Researcher: The target is the DNA replication and repair protein RecF from Pseudoalteromonas atlantica: MKLDSVQIRNLRNLQHVTFKPSHGVNFILGINGSGKSSILEAIHYLGFGRSFRTSKHKNVIQNEQESFTVFCECLEDSTTQRLGLSRSINDTVSVSINGIKGNKVSDLVSLLPVQIFTPQSSDILLGAPKLRRKYIDWCLFHVEHSFLTCSNAYSRLLKHNNALCRKQQVGYANPQRVYWTDLLAQYGSELTEFRNAMMTRLIPLITSNLAQFLPEFCVEISYYRGWEKGLELNEALTKSADRDYKNGYISVGPHKADVRFKISGKPAQEVLSRGQLRMLVAALQLATTQCLMSYTQKTCIFLLDDVGAELDAAKREVFIDRLLESNTQLFVTAIEEHQLEFIDKYQNKKMFHVEHGQVREES

The binder starts as this nanobody: EVQLVESGGGLVQPGRSLTLSCAASGFTFSEYDYSWYRQAPGKQRELVALIYGGSTLYADSVKGRFTISRDNAKNSIYLQMNSLRPEDTALYYCAAELTWLFSGTEDTDYWGQGTQVTVSS

A model of the two together, with the target as the first chain:
């Protein structure tokens, strides 16, 4: 889906903003503190149900206001849809789809695939394995109909099984423990099958993109499922049971999975510079964009925050070109127009200026 | 304000039935997965039933006797308890959990205050 119009109310310094983006690339210029990242945050909220800048929803609401609202009109295959999200100080979330309220956030975000590239995007590689699991799972959520139900069931069962491990540690035994562990194994095996299939699709795409972004390196990509090769998950859970009781948590399963990147047998994050790590992340996010388009024919909305600080000029142009080739709607922030000197080559573009929380389209 | 309020508990004879209800308010009901827990005197709290989307899971001790359901229009979750036994005597809690994949650190489990079920002659 591509955005035809966006309306933002009471989000940070954006009191009331309305603009009509290009279906191609949208350049958003402004000094730090003007509101340019807040425009990306609004669009991100439609695609994720949360901010990329803060975990605290109160920090997103404009001072002295009780809520913020983001509304858009979007086009998919000649069908116009009207999507809205509001979040209040008391953490009430309201989702509207075509004038109908009471929808889930997951219903909204499934309609509007959004990705973001920020100064913090290298955390996918430098951070904990859960960030790499979220990378795979974003793609699965948009591509696989039954993934969300399976993932949620596994998470709930994991919480219950962890609680059983903690009670066993202090001498309380639950006679149904084997029953709950077998259910955990059933859903965990299914979740792992989803992820294995997705990695099989993603690895060739990532490898192809890396040939363009990091041609001097051969990056080896592998998926660790979260337990020992050669065992079924129920066998692995049985094998780890004594350790899990001692430690008070389940130590094996897809919640321990990871994606591993190696160069000559060493972790890529120990070999690559910070700039090279950003190029690896760009290759990863381009791959998920390509996968989404290939399997669903859905357009991705892609947000590039502070592109001038994150990529050198040649890499910016290549990355934007590759995203546009994947039928992506782009929103790119920059401080100075000079950082975007290559933009004259794009025919389907708009330029917006942001000052003091106000947005103006350049004619 | 977020609230889960259980009702329908009481004193009942073995072999009889009860229906527990949990009314949710103050949040988007459809965004959460729901469960029933119980805690007997002197015992740990245990999971009784879960409902996720269109799926349900049950503790082995209640399977075939208890049924969890949800009504999105009424913002309510139910536990139908049939063929009640004295060992089902407990304080029963409704719980809501947001397990949405892209949830941040703002996600919180919500619990009701509980409703007492006593099964005795």
């Amino acid at each position: 889906m591509k955005l035809d119009s966006v309306q933002i109310r009471n989000l940070r310094n954006l009191q009331h903003v309305t603009f009509k983006p290009s279906h191609g690339v949208n350049f958003i210029l402004g000094i730090n503190g003007s509101g340019k990242s807040s425009i990306l945050e609004a669009i991100h909220y439609l695609g994720f149900g949360r901010s990329f800048r803060t975990s605290k929803h109160k920090n997103v609401i404009q001072n002295e206001q009780e809520s913020f609202t983001v509304f858009c009109e979007c086009l998919e295959d000649s069908t116009t849809q009207r999507l809205g999200l509001s979040r209040s100080i008391n953490d009430t979330v309201s989702v509207s789809i075509n004038g109908i309220k009471g929808n889930k956030v997951s219903d909204l975000v499934s309609l509007l695939p959004v990705q973001i590239f920020t100064p913090q995007s290298s955390d996918i590689l430098l951070g904990a394995p859960k960030l790499r699991r979220k990378y795979i799972d974003w793609c699965l959520f948009h591509v696989e109909h039954s993934f969300l139900t399976c993932s949620n069931a596994y998470s709930r069962l994991l919480k219950h099984n962890n609680a059983l491990c903690r009670k066993q540690q202090v001498g309380y035994a639950n006679p149904q423990r084997v029953y709950w562990t077998d259910l955990l194994a059933q859903y965990g095996s299914e979740l792992t099958e989803f992820r294995n299939a997705m990695m099989t699709r993603l690895i060739p795409l990532i490898t192809s993109n890396l040939a363009q972004f990091l041609p001097e390196f051969c990056v080896e990509i592998s998926y660790y499922r979260g337990w020992e090769k050669g065992l079924e998950l129920n066998e692995a859970l049985t094998k780890s049971a004594d350790r899990d009781y001692k430690n008070g948590y389940i130590s094996v399963g897809p919640h321990k999975a990871d994606v591993r990147f190696k160069i000559s047998g060493k972790p890529a994050q120990e070999v690559l510079s910070r700039g090279q790590l950003r190029m690896l992340v760009a290759a990863l996010q381009l791959a998920t964009t390509q996968c989404l388009m290939s399997y669903t024919q859905k357009t991705c909305i892609f947000l590039l925050d502070d592109v001038g600080a994150e990529l050198d000029a040649a890499k910016r142009e290549v990355f934007i070109d590759r995203l546009l080739e994947s039928n992506t709607q782009l929103f790119v922030t920059a401080i100075e127009e000079h950082q975007l000197e290559f933009i004259d080559k794009y025919q389907n573009k708009k330029m917006f200026h942001v000052e003091h929380g106000q947005v103006r389209e350049e004619s | 304000e977020v609230q889960l309020v259980e009702s329908g508990g009481g004193l009942v004879q073995p072999g009889r039935s009860l229906t527990l209800s949990c009314a949710a308010s103050g949040f988007t009901f459809s965004e959460y997965d729901y469960s029933w827990y119980r805690q007997a005197p002197g015992k740990q709290r245990e999971l009784v039933a879960l409902i996720y989307g269109g799926s349900t899971l049950y503790a082995d001790s209640v399977k075939g006797r208890f049924t969890i359901s949800r009504d999105n229009a009424k913002n309510s979750i139910y536990l139908q308890m049939n063929s009640l036994r004295p060992e089902d005597t407990a304080l029963y809690y409704c719980a809501a959990e947001l397990t949405w994949l892209f949830s941040g650190t703002e996600d919180t489990d919500y619990w009701g205050q509980g409703t007492q079920v006593t099964v005795s002659s």

Where does it sit?

Modeller: On a mostly helical surface. Its CDR3 loop reaches a hydrophobic patch of target F48, V109, W138 and F141, and the target's basic R50, R156 and K159. CDR2 and the framework cover target L157, H160 and W180, while CDR1 lies near target G102. Numbering is sequential along each chain, not by antibody convention. All structures and shifts in binding here are computed, with no measurement to confirm them.

Researcher: What does the first trial, L98->T, W100->V and L101->W, do?

Modeller: Binder L98 has no stable partner, W100 rests on target S106, V109 and F141, and L101 meets target D137. The set is predicted to be harmless but no gain, so the start remains the incumbent, our best design so far. No reliable pose emerges to explain this.

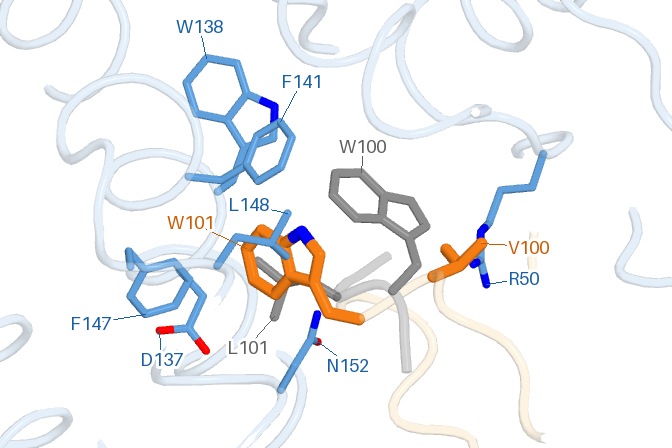
L101->W and W100->V near target D137, W138 and F141, with old side chains gray, new ones orange and target residues blue. Throughout, dashed lines are the polar contacts of just the one model drawn; a bond that most other predictions lack is treated as absent in the text.

Researcher: And W100->D with L101->W?

Modeller: Those same contacts of binder W100 and L101 are at stake. The pair is predicted to be harmful and is dropped. Its placement is too uncertain to show why.

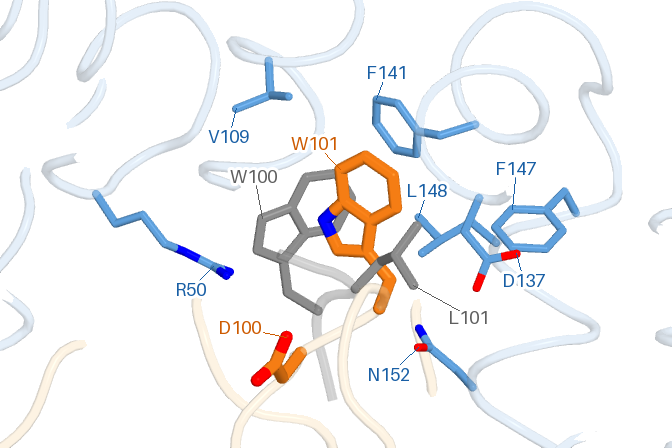
L101->W and W100->D near target R50, V109 and F141.

Researcher: What about T99->I and E106->V?

Modeller: Binder T99 touches target N152, and E106 sits near the like-charged target D91. This is predicted to be very helpful and becomes the incumbent. The pose shifts: I99 contacts target N152 and R156, and V106 contacts target R156 and K159. Relieving repulsion and covering the hydrocarbon stems of basic side chains may both contribute, though neither change is isolated.

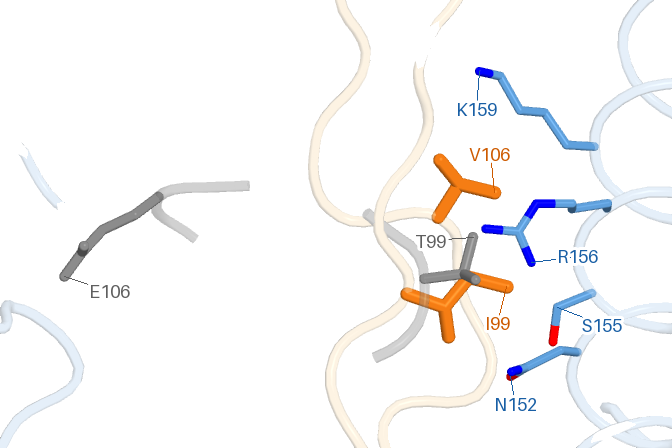
E106->V and T99->I by target N152, R156 and K159, with the old binder laid onto the new pose.

Researcher: From there, L50->F and L101->W?

Modeller: Binder L50 leans on target R156, and L101 now lies against target S106, V109 and L148. The prediction is very harmful. F50 keeps its partner, while W101 hydrogen-bonds to the backbone of target F48. Binder T28 and E31 stop packing against target V93, and I99 leaves target N152, so added bulk may unsettle the fit.

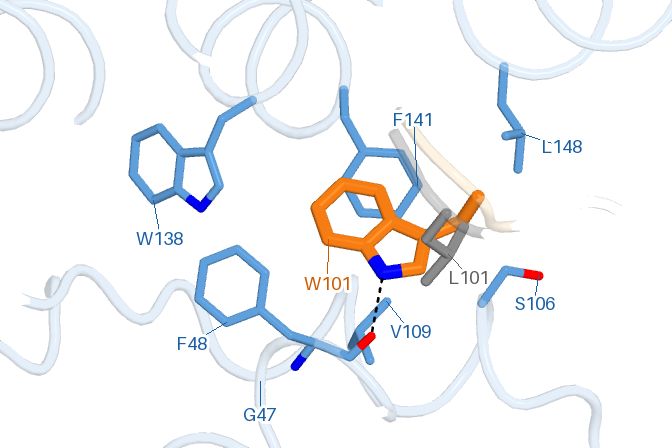
L101->W among target F48, V109 and F141.

Researcher: And L101->W alone?

Modeller: Replacing that same leucine is predicted to be very harmful by itself. The indole keeps its partners and adds target F48, V105 and F141, yet the same packing at target V93 and N152 disappears. A richer local contact apparently comes at a cost elsewhere.

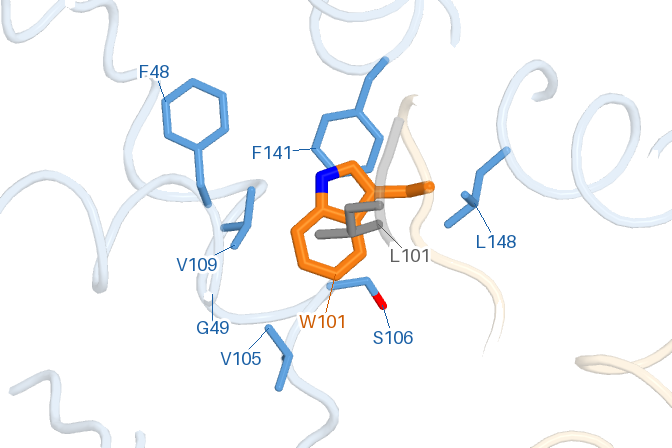
L101->W among target F48, V105, F141 and L148.

Researcher: How do S30->N, L50->F, G54->D and L101->W fare?

Modeller: Binder S30 grazes target G102 through K104, G54 has no lasting contact, and both leucines sit as before. Together the changes are predicted to be very harmful. N30 bonds to the backbone of target G102, F50 stays on target R156, D54 finds no partner, and W101 moves toward target D137 and W138. Packing at target V93 is lost again, perhaps because of the tryptophan.

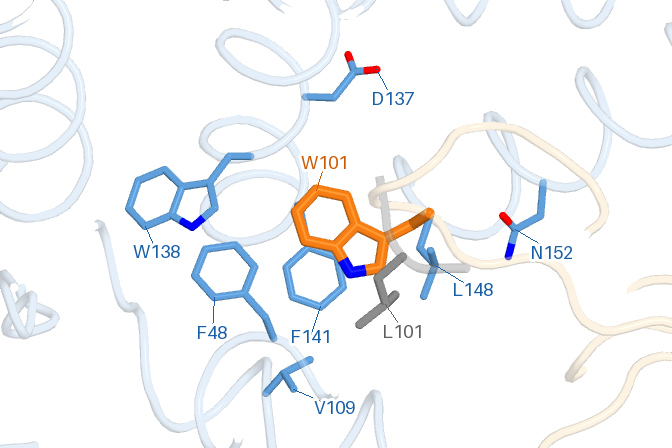
L101->W near target D137, W138 and F141.

Researcher: And just S30->N, L50->F and L101->W?

Modeller: From the same serine and leucine contacts, the predicted effect is again very harmful. N30 and W101 bond to the target backbone at G102 and F48 respectively, and F50 adds target L157. These gains seem not to offset the losses, which again include packing at target V93.

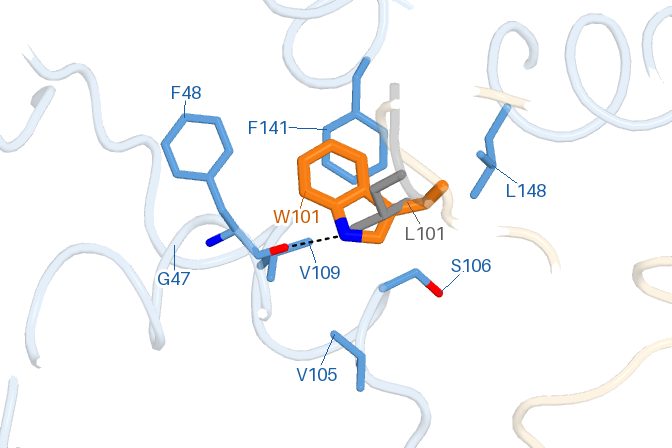
L101->W beside target F48, S106 and V109.

Researcher: What of I99->T, F102->Y and V106->E?

Modeller: Binder I99 and V106 cover target N152, R156 and K159, while F102 nestles against target F48, D137, W138 and F141. This trial is predicted to be very harmful. There is no dependable pose. Undoing the earlier pair plausibly hurts, and the tyrosine's effect cannot be separated.

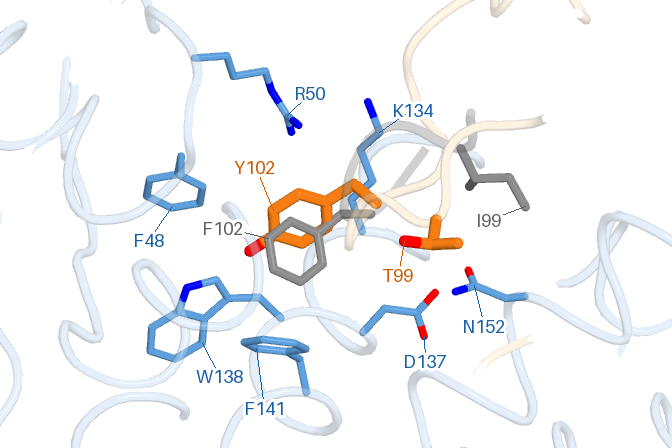
F102->Y and I99->T near target F48, W138 and N152.

Researcher: Next, L50->F, W100->D and L101->W?

Modeller: In the incumbent, W100 lies against target R50, L50 against target R156, and L101 against target S106, V109 and L148. Predicted to be helpful, all three changes are carried forward. D100 forms a salt bridge with target R50, F50 stays on target R156, and W101 occupies the hydrophobic patch, bonding to the backbone of target F48.

Only W100->D distinguishes this from the very harmful L50->F and L101->W pair. A smaller, charge-matched neighbour may let the indole settle. Yet D100 with W101 is predicted to be harmful in the starting design, so the benefit seems to need some part of the binder's F50, I99 and V106 background.

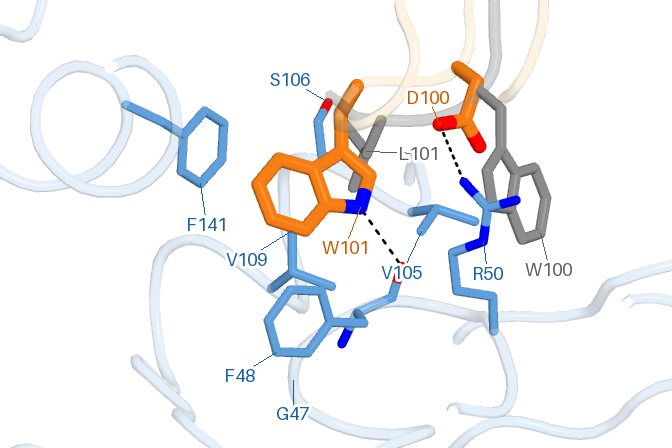
L101->W and W100->D by target F48, R50 and F141.

Researcher: What does D107->S do?

Modeller: Binder D107 only brushes target K159. The change is predicted to be harmless, and the incumbent stays. Serine is just as peripheral, which probably explains the indifference.

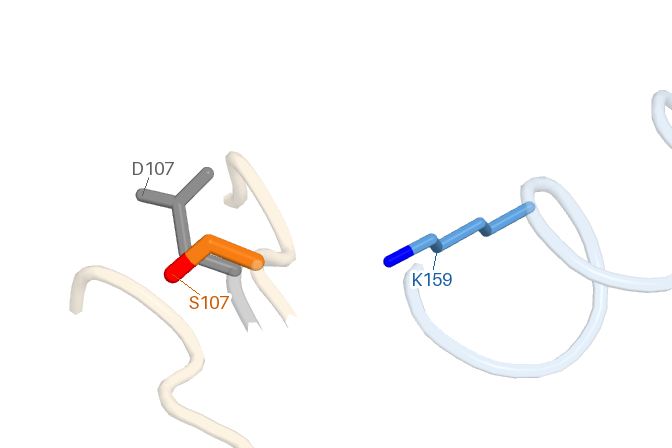
D107->S beside target K159.

Researcher: And I99->R?

Modeller: Binder I99 rests on target N152. Arginine is predicted to be very harmful. It hydrogen-bonds to target N152 and S155, but the pose shifts, breaking links from binder D33 to target K104 and binder Y37 to target R156. A positive charge probably suits this basic stretch poorly.

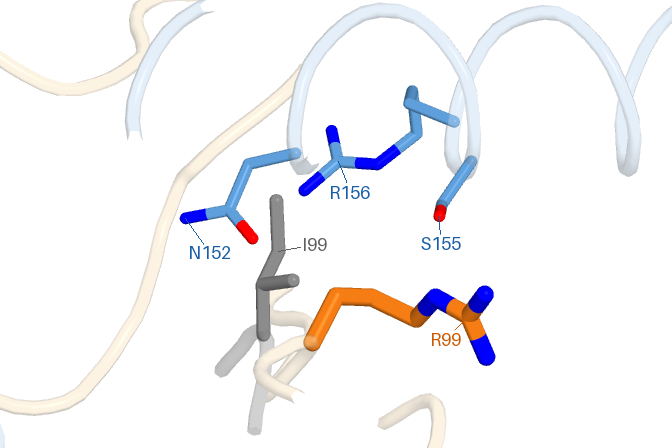
I99->R near target N152, S155 and R156.

Researcher: How about S30->N, S103->T, T105->E and T108->M?

Modeller: Binder S30 now bonds to the backbone of target G102, S103 skims target R50 and K134, T105 has no steady partner, and T108 grazes target K159. The set is predicted to be harmless and is not kept. N30 retains the bond, T103 meets target K134, E105 pairs with target K130, and M108 brushes target D91. Losing the salt bridge to target K104 may cancel the gains.

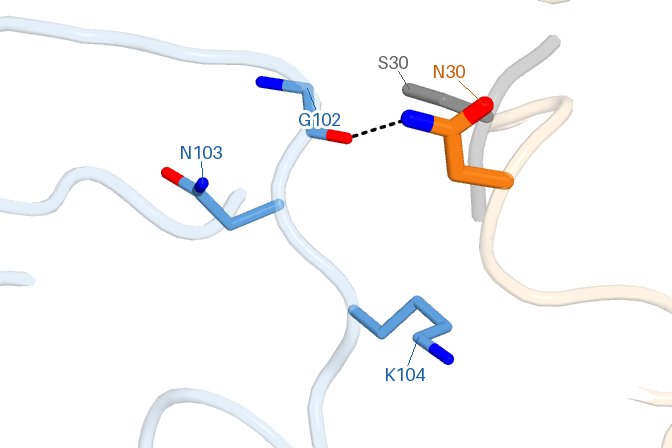
S30->N near target G102, N103 and K104.

Researcher: And S30->N, S103->T and D107->S?

Modeller: Binder S30 has that backbone bond, while S103 and D107 make only glancing contacts. This is predicted to be slightly helpful and becomes the incumbent. N30 both bonds to and presses against target G102, T103 rests on target K134, and S107 remains marginal. Snugger edges may account for it, with no single change earning the credit.

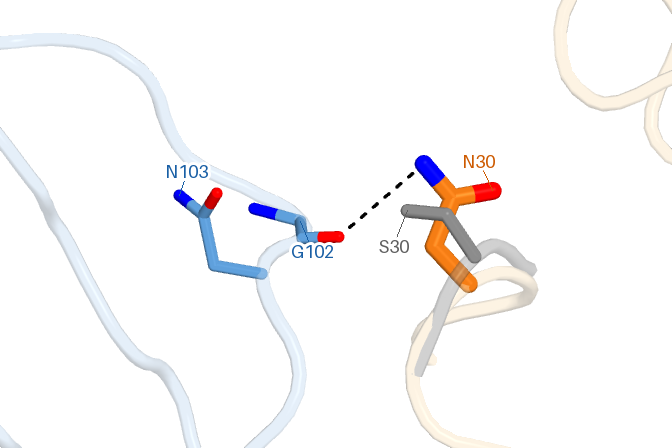
S30->N beside target G102 and N103.

Researcher: What about F50->W?

Modeller: Binder F50 lies on target R156. Enlarging it is predicted to be harmless, leaving the incumbent in place. W50 also reaches target L157, H160 and W180, but lost hydrogen bonds from binder N30 and Y37 may balance that.

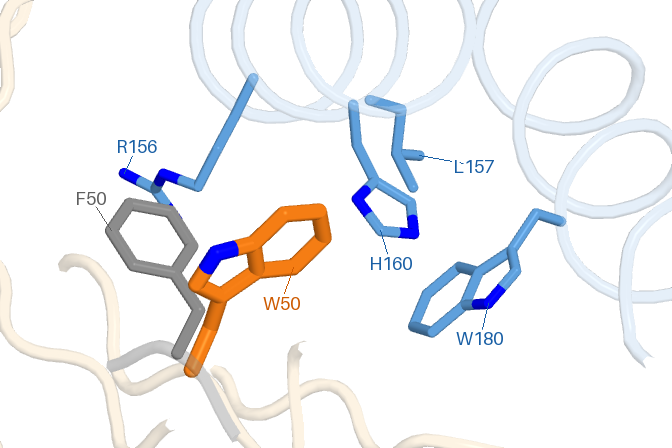
F50->W among target R156, L157, H160 and W180.

Researcher: And F50->T?

Modeller: Removing the ring from target R156 is also predicted to be harmless, and F50 stays. Threonine hardly reaches the arginine, but binder D33 forms a salt bridge with it, possibly compensating.

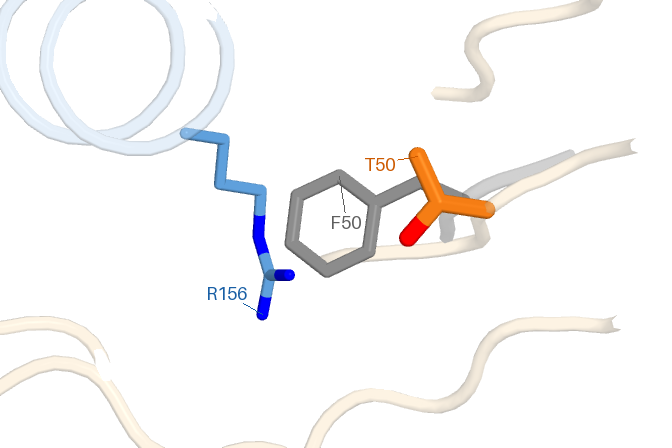
F50->T beside target R156.

Researcher: Which design is best overall?

Modeller: The incumbent, carrying S30->N, L50->F, T99->I, W100->D, L101->W, S103->T, E106->V and D107->S, is predicted to bind far better than the start, in a confidently modelled pose: EVQLVESGGGLVQPGRSLTLSCAASGFTFNEYDYSWYRQAPGKQRELVAFIYGGSTLYADSVKGRFTISRDNAKNSIYLQMNSLRPEDTALYYCAAELIDWFTGTVSTDYWGQGTQVTVSS

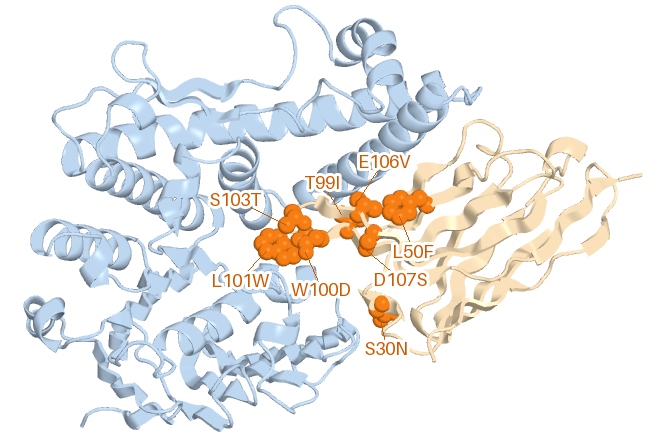
The whole final complex, target pale blue and binder pale orange, with side chains that differ from the start as orange spheres.

Researcher: So what does this target want?

Modeller: The predictions favor a CDR3 with aliphatic residues at 99 and 106 along the target helix from N152 to K159, and aromatics at 101 and 102 on the patch around target F48. Tryptophan at 101 is favored only in combination, with aspartate at 100 facing target R50 and the aliphatic pair present. Binder L47, L57 and A59 supply further nonpolar contact, while acidic E97 and D33 pair with target R156 and K104. Binder position 50 tolerates varied sizes, and 107 accepts aspartate or serine.

The predictions argue against arginine at binder 99, adjacent tryptophans at 100 and 101, and probably an acid at 106 near target D91. Extra local contacts appear worthwhile only when the rest of the interface can accommodate them.